# Editing a minibinder against a MarR family regulator

Our target is a MarR family transcriptional regulator from Actinomycetes.

Target sequence: MIRMTTTTSTATATPQHSADPRAADADLASQPVAYWTGVASNAVKNLLRDSMARYDVTQPQWWVLNRVAGAPATRDEVVAGLAEVADNPYDISRVVDQLLHRGWLVASDAGHLSLTEAGHAGRAEIKTLVTSLRAQVHEGVTDEEYVAALKVLRRMTANARQTSQPWH

Starting binder: SSDSDDVAALAILLEAYGAIMAGAETGQFSEEALEELAERFMRAVEKHGFEEEFSGDDFDASEFAIFFADYDEEDVDAILDKLES

This is the structural model for those sequences.
């Protein structure tokens, strides 16, 4: 027996929320914050990743370019510095190799990395892109809304850390 | 109004703080650059009256690295310039 899963997608099937603002706010207030922080984080990360991919650049490549541009670095220093942001530290060493092969990095005889002229140009192009995307994510969000959201998240973080500590 | 100006300054300070802490964690800033950026940041905190918001012991640079790793020193300079004007 073959099971046919019919995906009937109608644009009008998206949830029609109540026009009453209090009912919509009550629905939102019942939802877990951890869900929405995860959704927002992933949406921003996906936007950056997909946008950089149009220039054949990955986010870890962008991080390495910034690290090398900012201060003198060997491969080991780049890997160590990006350990907290990388899913896998061995991926950072491979990213350094990719940038060396691409001609955006060069290594001295002593192993110090620097950006080539092509690396500087590529970095500048991605910088313009990232700056524009950052502004786009904030579109329609007032400073008051932004600060209020951050204050709430900082308070919830503090409360969670307080609760996880042993009492004396 | 002044309340709106205070909120705008705090938003910019939070962005600067996150970017500075991330760059310190990744090693993007030289020791001299980091010292200068930290000094500029603290002056801006004092200028705008937000010492309490940034006085806690809870700040761990590793917590900001994932969220601000796309910022560079030019971004931090520009953010701090807005606070110093």
């Amino acid at each position: 027996m073959i099971r046919m899963t019919t995906t009937t997608s109608t644009a009008t099937a998206t949830p029609q929320h109540s026009a009453d603002p209090r009912a919509a706010d009550a629905d939102l207030a019942s939802q877990p914050v951890a869900y929405w922080t995860g959704v927002a984080s992933n949406a921003v990360k996906n936007l950056l990743r997909d946008s950089m991919a149009r220039y054949d650049v990955t986010q870890p490549q962008w991080w390495v370019l910034n690290r090398v541009a900012g201060a003198p670095a060997t491969r080991d220093e780049v890997v160590a510095g990006l350990a907290e942001v990388a899913d896998n530290p061995y991926d950072i060493s491979r990213v350094v190799d990719q940038l060396l092969h691409r001609g955006w990095l060069v290594a001295s005889d002593a192993g110090h990395l620097s950006l080539t002229e092509a690396g500087h140009a590529g970095r500048a192009e991605i910088k313009t892109l990232v700056t524009s995307l950052r502004a786009q994510v904030h579109e329609g969000v007032t400073d008051e809304e932004y600060v209020a959201a951050l204050k709430v998240l900082r308070r919830m973080t503090a409360n969670a850390r307080q609760t996880s500590q042993p009492w004396h | 109004s002044s309340d709106s100006d205070d909120v705008a300054a705090l938003a910019i300070l939070l962005e600067a703080y996150g970017a500075i802490m991330a760059g310190a964690e990744t090693g993007q800033f030289s020791e001299e650059a980091l010292e200068e950026l930290a000094e500029r940041f603290m002056r801006a905190v004092e200028k705008h009256g937000f010492e309490e918001e940034f006085s806690g012991d809870d700040f761990d640079a590793s917590e900001f690295a994932i969220f601000f790793a796309d910022y560079d020193e030019e971004d931090v300079d520009a953010i701090l310039d807005k606070l110093e004007s």

Every structure and effect on binding here is a model's prediction, presumably a reasonable guess, but never a measurement.

## Design 1: Leu10→Arg and Ala11→Asn

We begin in the binder's first helix, where Leu10 rests on target Val147 and Ala11 grazes target Tyr146 and Val147. The pair is predicted to be deleterious. Asn11 reaches Val147, but Arg10 loses it and approaches the target's like-charged Lys151. Either edit could be responsible.

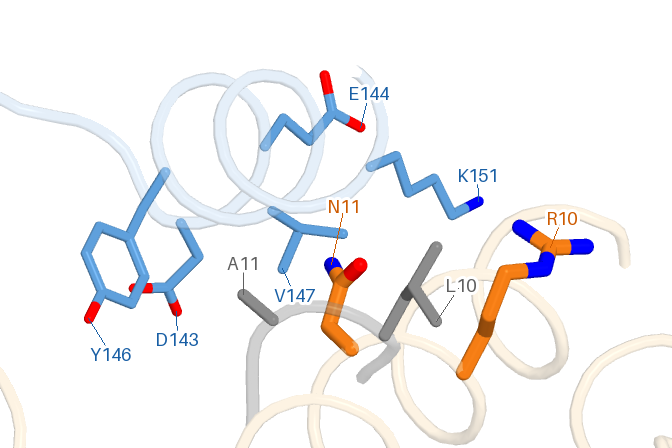
Leu10→Arg and Ala11→Asn near Val147 and Lys151, with old side chains gray, new ones orange and target residues blue. Dashes in these pictures mark polar contacts in a single prediction; the text counts only contacts that most of the models share.

## Design 2: Ile66→Glu and Asp75→Glu

Ile66 leans on target Val85, while Asp75 forms salt bridges with target Lys127 and Arg134. The predicted effect is neutral, so we keep the incumbent, our best design so far. In a shifted pose, Glu66 pairs with target Lys45 and Arg49, but Glu75 retains only Lys127. Gains and losses may cancel.

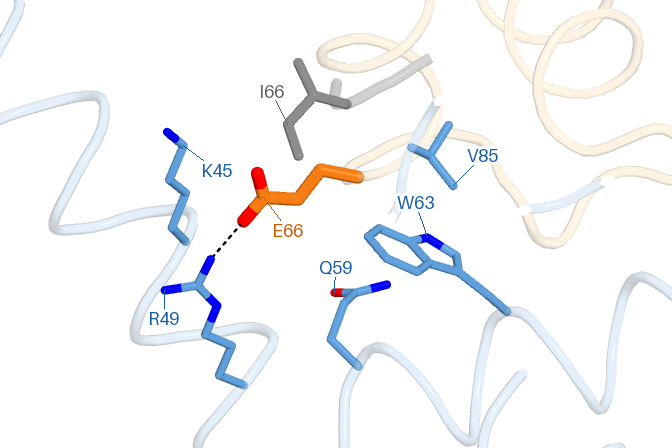
Ile66→Glu with target Lys45, Arg49 and Val85.

## Design 3: Leu10→Ile and Ala69→Leu

Leu10 touches target Val147, and Ala69, in a loop, touches target Trp63. This design is less likely to bind, by the model. Leu69 adds target Val85, but Ile10 has no stable partner, perhaps because isoleucine branches closer to the backbone.

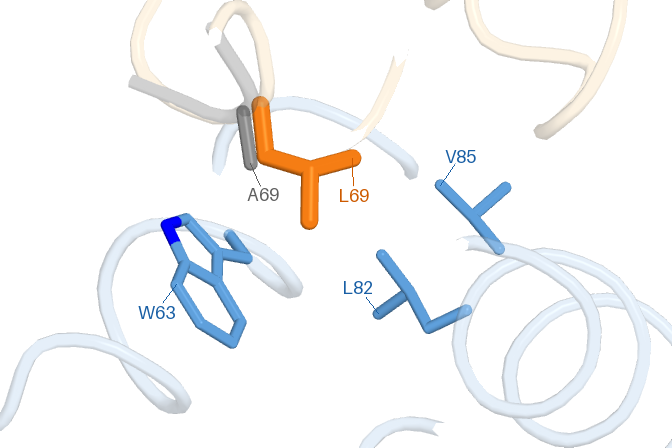
Ala69→Leu with target Trp63 and Val85.

## Design 4: Ala11→Lys

Now we change only Ala11, which just brushes target Tyr146 and Val147. The modelled interface improves, and this becomes the incumbent. Lys11 lies against target Asp143 and Tyr146. Its long chain plausibly covers surface that alanine cannot reach, while bringing positive charge toward an acid.

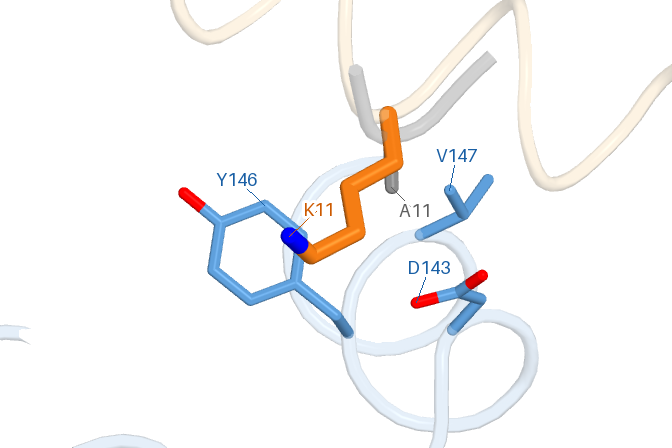
Ala11→Lys with target Asp143 and Tyr146.

## Design 5: Ala69→Leu

In our new incumbent, Ala69 touches target Trp63 and hydrogen-bonds to it through the backbone. The edit is predicted to be neutral. Leu69 keeps the packing but loses that bond, and the pose moves, trading contacts elsewhere. Extra bulk apparently buys nothing here.

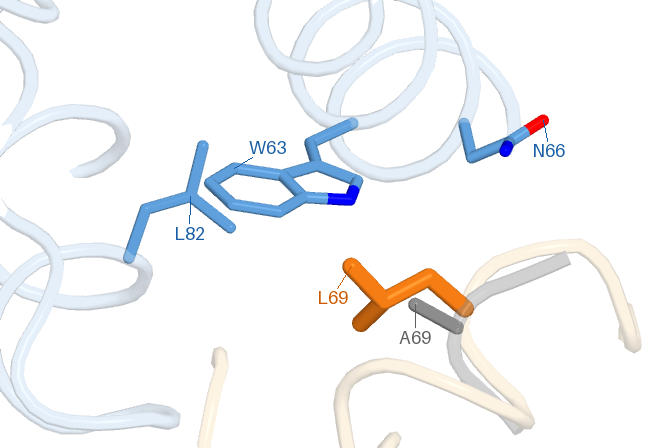
Ala69→Leu near target Trp63, with the old binder laid onto the new pose.

## Design 6: Ser30→Tyr and Tyr71→Thr

Ser30 skims target Arg67 and Ala71, while the binder's Tyr71 lies against target Arg134. Together, the edits are expected to hurt badly. The model cannot place the binder reliably, so we have no contacts to read. Crowding at 30 and losing the ring at 71 are both possible causes.

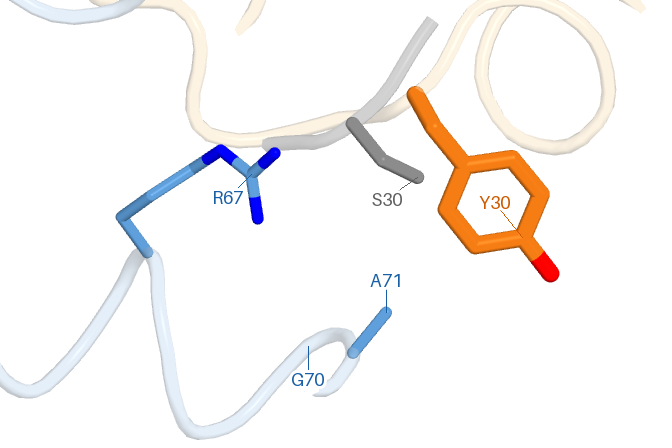
Ser30→Tyr near target Arg67 and Ala71.

## Design 7: Lys11→Glu and Phe29→Tyr

Lys11 sits against target Asp143 and Tyr146, and Phe29 hardly meets target Arg67. The modelled interaction gets weaker. Tyr29 remains marginal, while Glu11 still packs but puts negative charge beside Asp143. Repulsion is the likelier explanation, although neither edit is isolated.

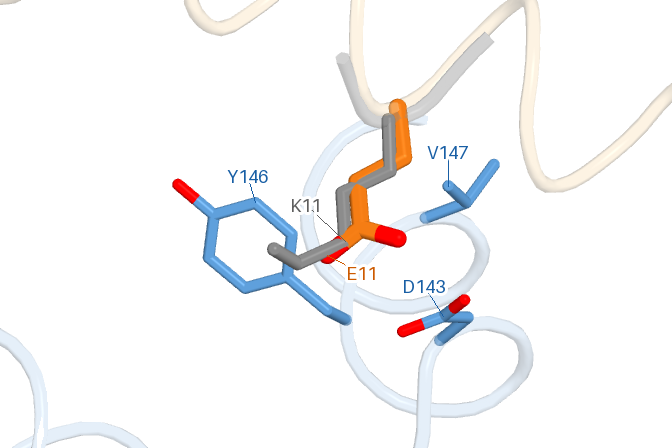
Lys11→Glu with target Asp143, Tyr146 and Val147.

## Design 8: Leu10→Arg

We revisit Leu10, the partner of target Val147, now with Lys11 next door. Predicted binding holds steady. Arg10 again approaches target Lys151, but this time keeps Val147, and Lys11 gains a salt bridge to target Asp143. So the nearby like charge seems tolerable in this setting.

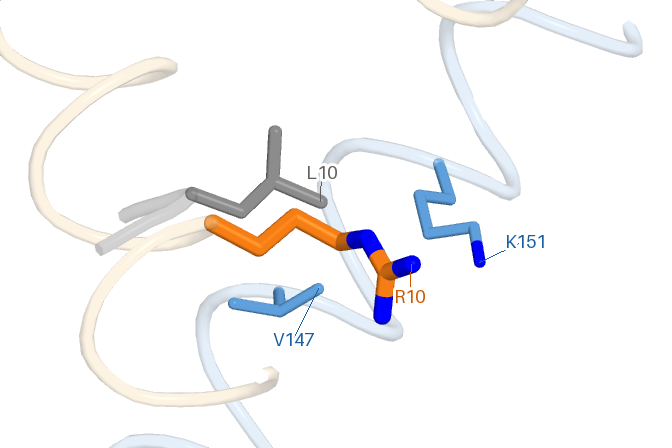
Leu10→Arg with target Val147 and Lys151.

## Design 9: Asp72→Tyr

Asp72, in a loop, touches target Asn66 and forms salt bridges with target Arg123 and Lys127. The modelled interface deteriorates sharply, leaving no trustworthy pose. Presumably this basic patch suits a small acid much better than a bulky, uncharged ring.

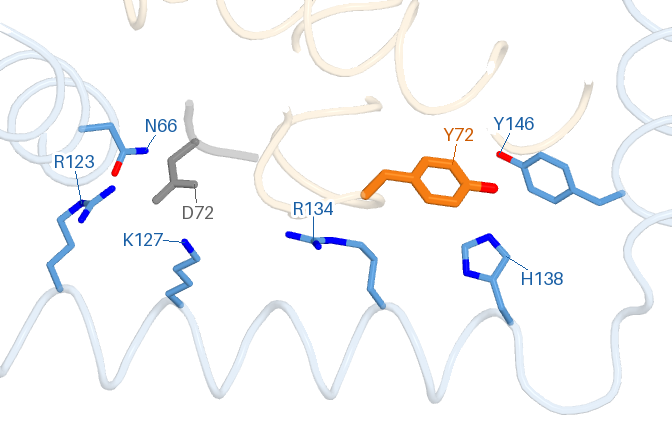
Asp72→Tyr near target Arg123 and Lys127, with the variant laid onto the earlier design's pose.

## Design 10: Ile66→Pro and Ala69→Leu

Ile66 now contacts target Lys45, and Ala69 contacts target Trp63. By the model, binding is about as likely as before. The binder shifts, bringing Pro66 onto target Val85 and Leu69 onto Trp63, Val85 and Ala86. Meanwhile, its Leu10 and Leu14 lose their target contacts, which may offset the gain.

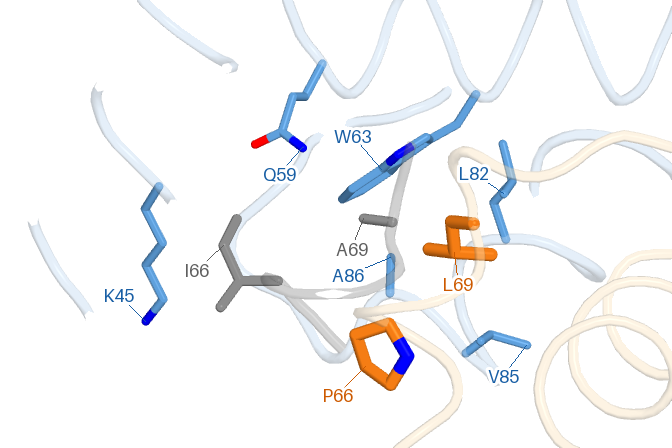
Ile66→Pro and Ala69→Leu with target Lys45, Trp63, Val85 and Ala86.

## Design 11: Glu73→Pro

Glu73, in the fifth helix, only grazes target Gly70. This edit is expected to hurt. Pro73 makes no lasting contact, and its neighbor Asp72 stops packing against target Lys127. Proline's rigid backbone may disturb the adjoining acidic loop.

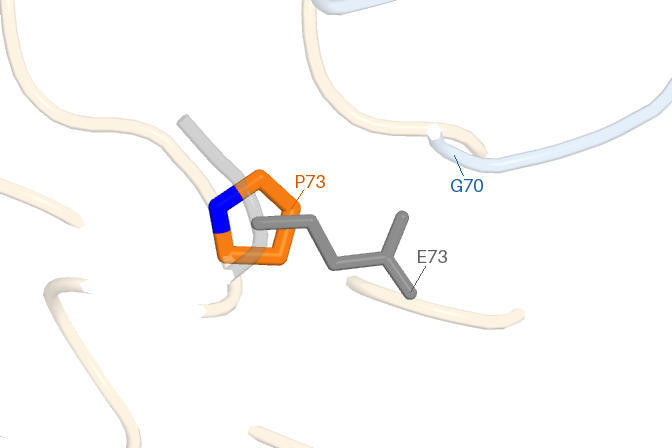
Glu73→Pro near target Gly70.

## Design 12: Val7→Ala and Phe50→Leu

Val7 rests against target Asp143 and Glu144, while Phe50 has no consistent target partner. The modelled interface is essentially unchanged. Ala7 only brushes target Glu144 and Val147, Leu50 stays uninvolved, and Lys11 gains its salt bridge to Asp143. Valine's bulk seems dispensable.

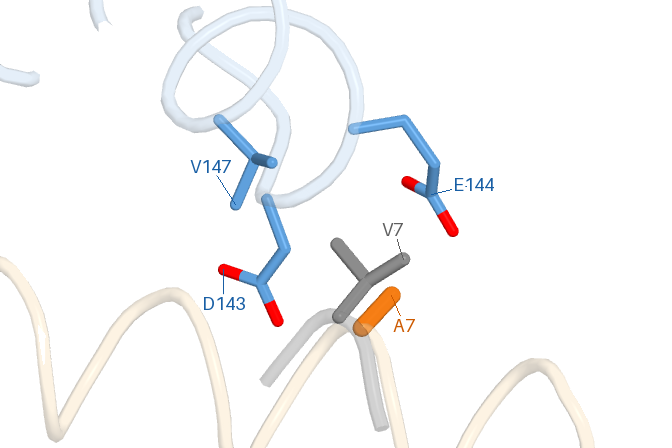
Val7→Ala with target Asp143, Glu144 and Val147.

## Design 13: Leu14→Val and Asp70→Ser

Leu14 touches target Leu150. Asp70 meets target Trp62 and Val130 and forms a salt bridge with Arg134. We get a neutral prediction. Both replacements keep their partners, with Ser70 hydrogen-bonding to Arg134, which probably makes up for some of the lost charge pairing.

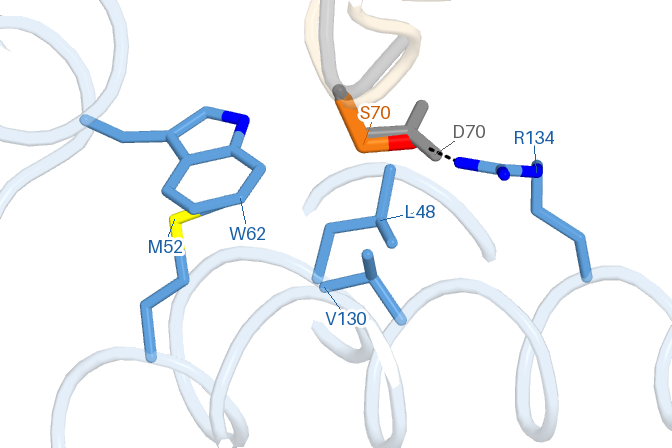
Asp70→Ser with target Trp62, Val130 and Arg134.

## Design 14: Glu25→Val and Gln28→Met

Glu25 makes glancing contact with target Val85, while Gln28 lies against target Trp63 and hydrogen-bonds to Asn66. The pair is predicted to be beneficial, and both edits enter the incumbent. In a shifted pose, Val25 meets target Glu84 and Val85, and Met28 covers Asn66 and Gly70. Nonpolar packing may help, as may removing an acid near Glu84, but we cannot divide the credit.

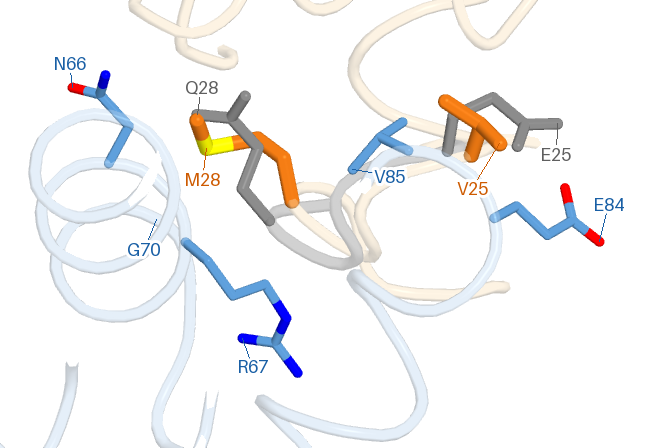
Glu25→Val and Gln28→Met with target Asn66, Gly70, Glu84 and Val85, the old binder laid onto the new pose.

## Design 15: Ser62→Val and Phe67→Met

In the fourth helix, Ser62 touches target Val85. Phe67 nestles against target Val44, Lys45 and Leu48, with a backbone hydrogen bond to Arg134. Here the modelled interaction weakens. Val62 loses its contact, while Met67 keeps the packing but bonds to target Gln59 instead. Either edit might unsettle this helix.

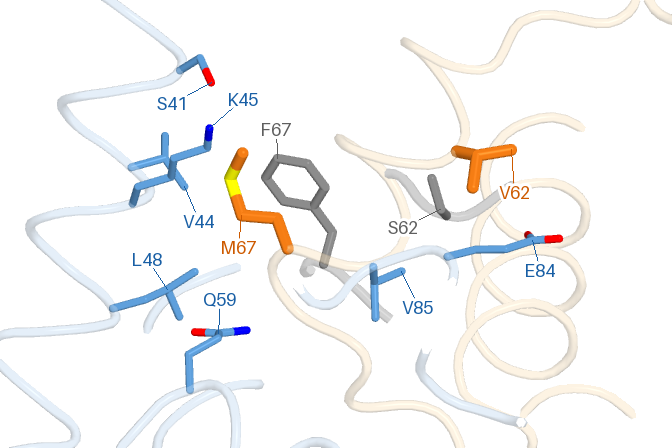
Ser62→Val and Phe67→Met with target Val44, Lys45, Leu48, Gln59 and Val85.

## Design 16: Phe67→Tyr

Next we add just a hydroxyl to Phe67, the ring against target Val44, Lys45 and Leu48. The design is far less likely to bind, by the model. Tyr67 keeps the backbone bond to target Arg134 but loses all that packing, and the binder's Ala65 and Ile66 lose contacts too. This largely nonpolar site probably cannot accommodate a polar tip.

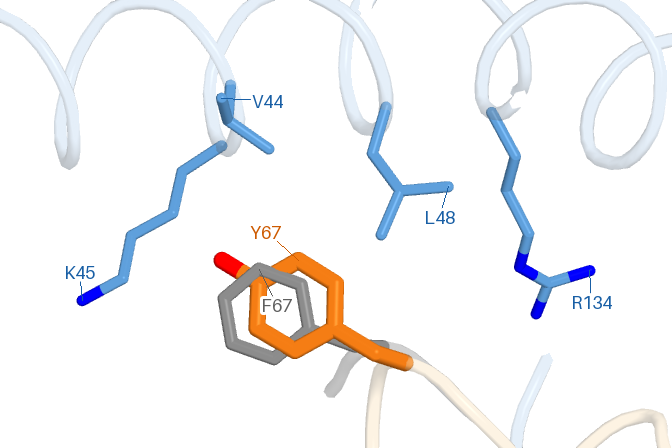
Phe67→Tyr with target Val44, Lys45, Leu48 and Arg134.

## Design 17: Lys11→Ala and Glu52→Asp

Lys11 now both touches target Tyr146 and forms a salt bridge with Asp143, whereas Glu52 has no regular target contact. The prediction is strongly deleterious. Ala11 merely skims target Tyr146 and Val147, and Asp52 remains uninvolved. Given design 4, losing the lysine is the likely cause, though Asp52 could contribute.

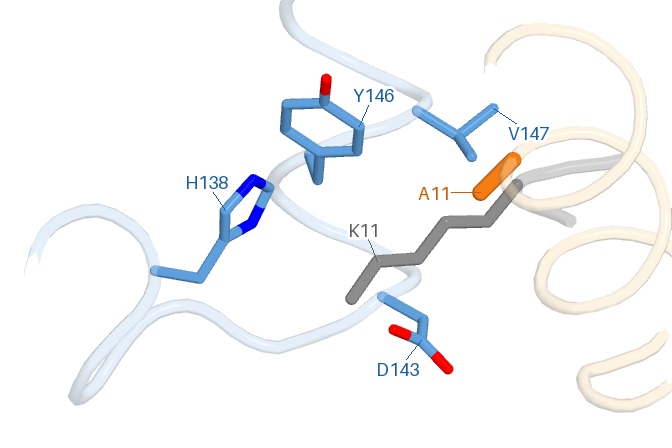
Lys11→Ala with target Asp143, Tyr146 and Val147.

## Design 18: Val7→Ala and Ser30→Gly

Val7 contacts target Asp143, Glu144 and Val147, while Ser30, in a loop, has no stable partner. These edits are expected to help, and we keep both. Ala7 retains Asp143 and Glu144, and Gly30 finds no partner either, so contacts do not explain the gain. Glycine might relax the loop, but it is never tried alone.

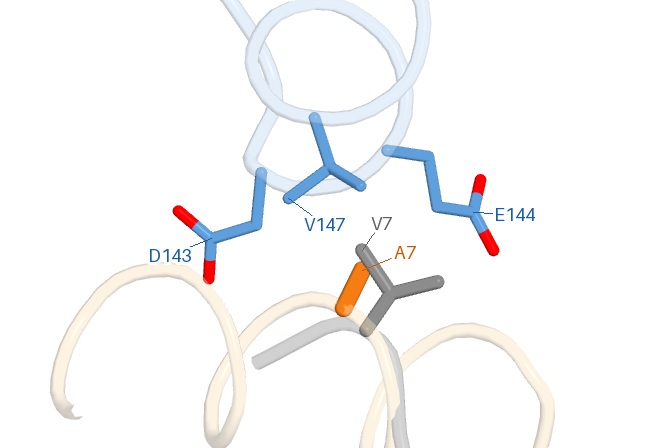
Val7→Ala with target Asp143, Glu144 and Val147.

## What this target wants

Design 18 is our best overall, carrying Val7→Ala, Ala11→Lys, Glu25→Val, Gln28→Met and Ser30→Gly. Its interface is confidently modelled, and it is predicted to be far more likely to bind than the starting binder.

Final binder: SSDSDDAAALKILLEAYGAIMAGAVTGMFGEEALEELAERFMRAVEKHGFEEEFSGDDFDASEFAIFFADYDEEDVDAILDKLES

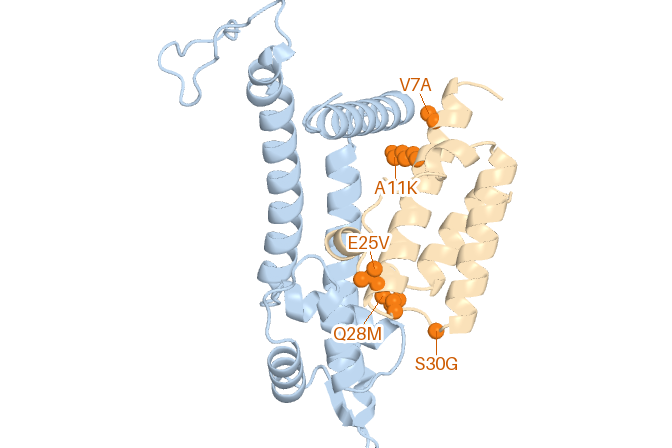
The final complex, with the target pale blue, the binder pale orange and side chains that differ from the start as orange spheres.

So what do the predictions favor? In the first helix, they favor a long, positive side chain at 11, against target Asp143 and Tyr146. Leucine at 10 covers target Val147, though arginine is tolerated, and alanine suffices at 7.

Further along, they favor nonpolar residues at 25 and 28, supported only as a pair, beside target Glu84 and Asn66. Between them, the binder's Thr26 and Gly27 make backbone hydrogen bonds with target Arg67. At 67, they favor phenylalanine against target Val44, Lys45 and Leu48, while 66 and 69 look permissive.

They also favor an acidic stretch from 70 to 75 facing target Arg123, Lys127 and Arg134, with Tyr71 against Arg134. Asp70 and Asp75 supply its final salt bridges, although serine at 70 is tolerated in an earlier pose.

Finally, the predictions argue against tyrosine at 67 or 72 and proline at 73, each tried alone. With less certainty, they discourage an acid at 11, isoleucine at 10, and the pairs Tyr30 with Thr71 and Val62 with Met67.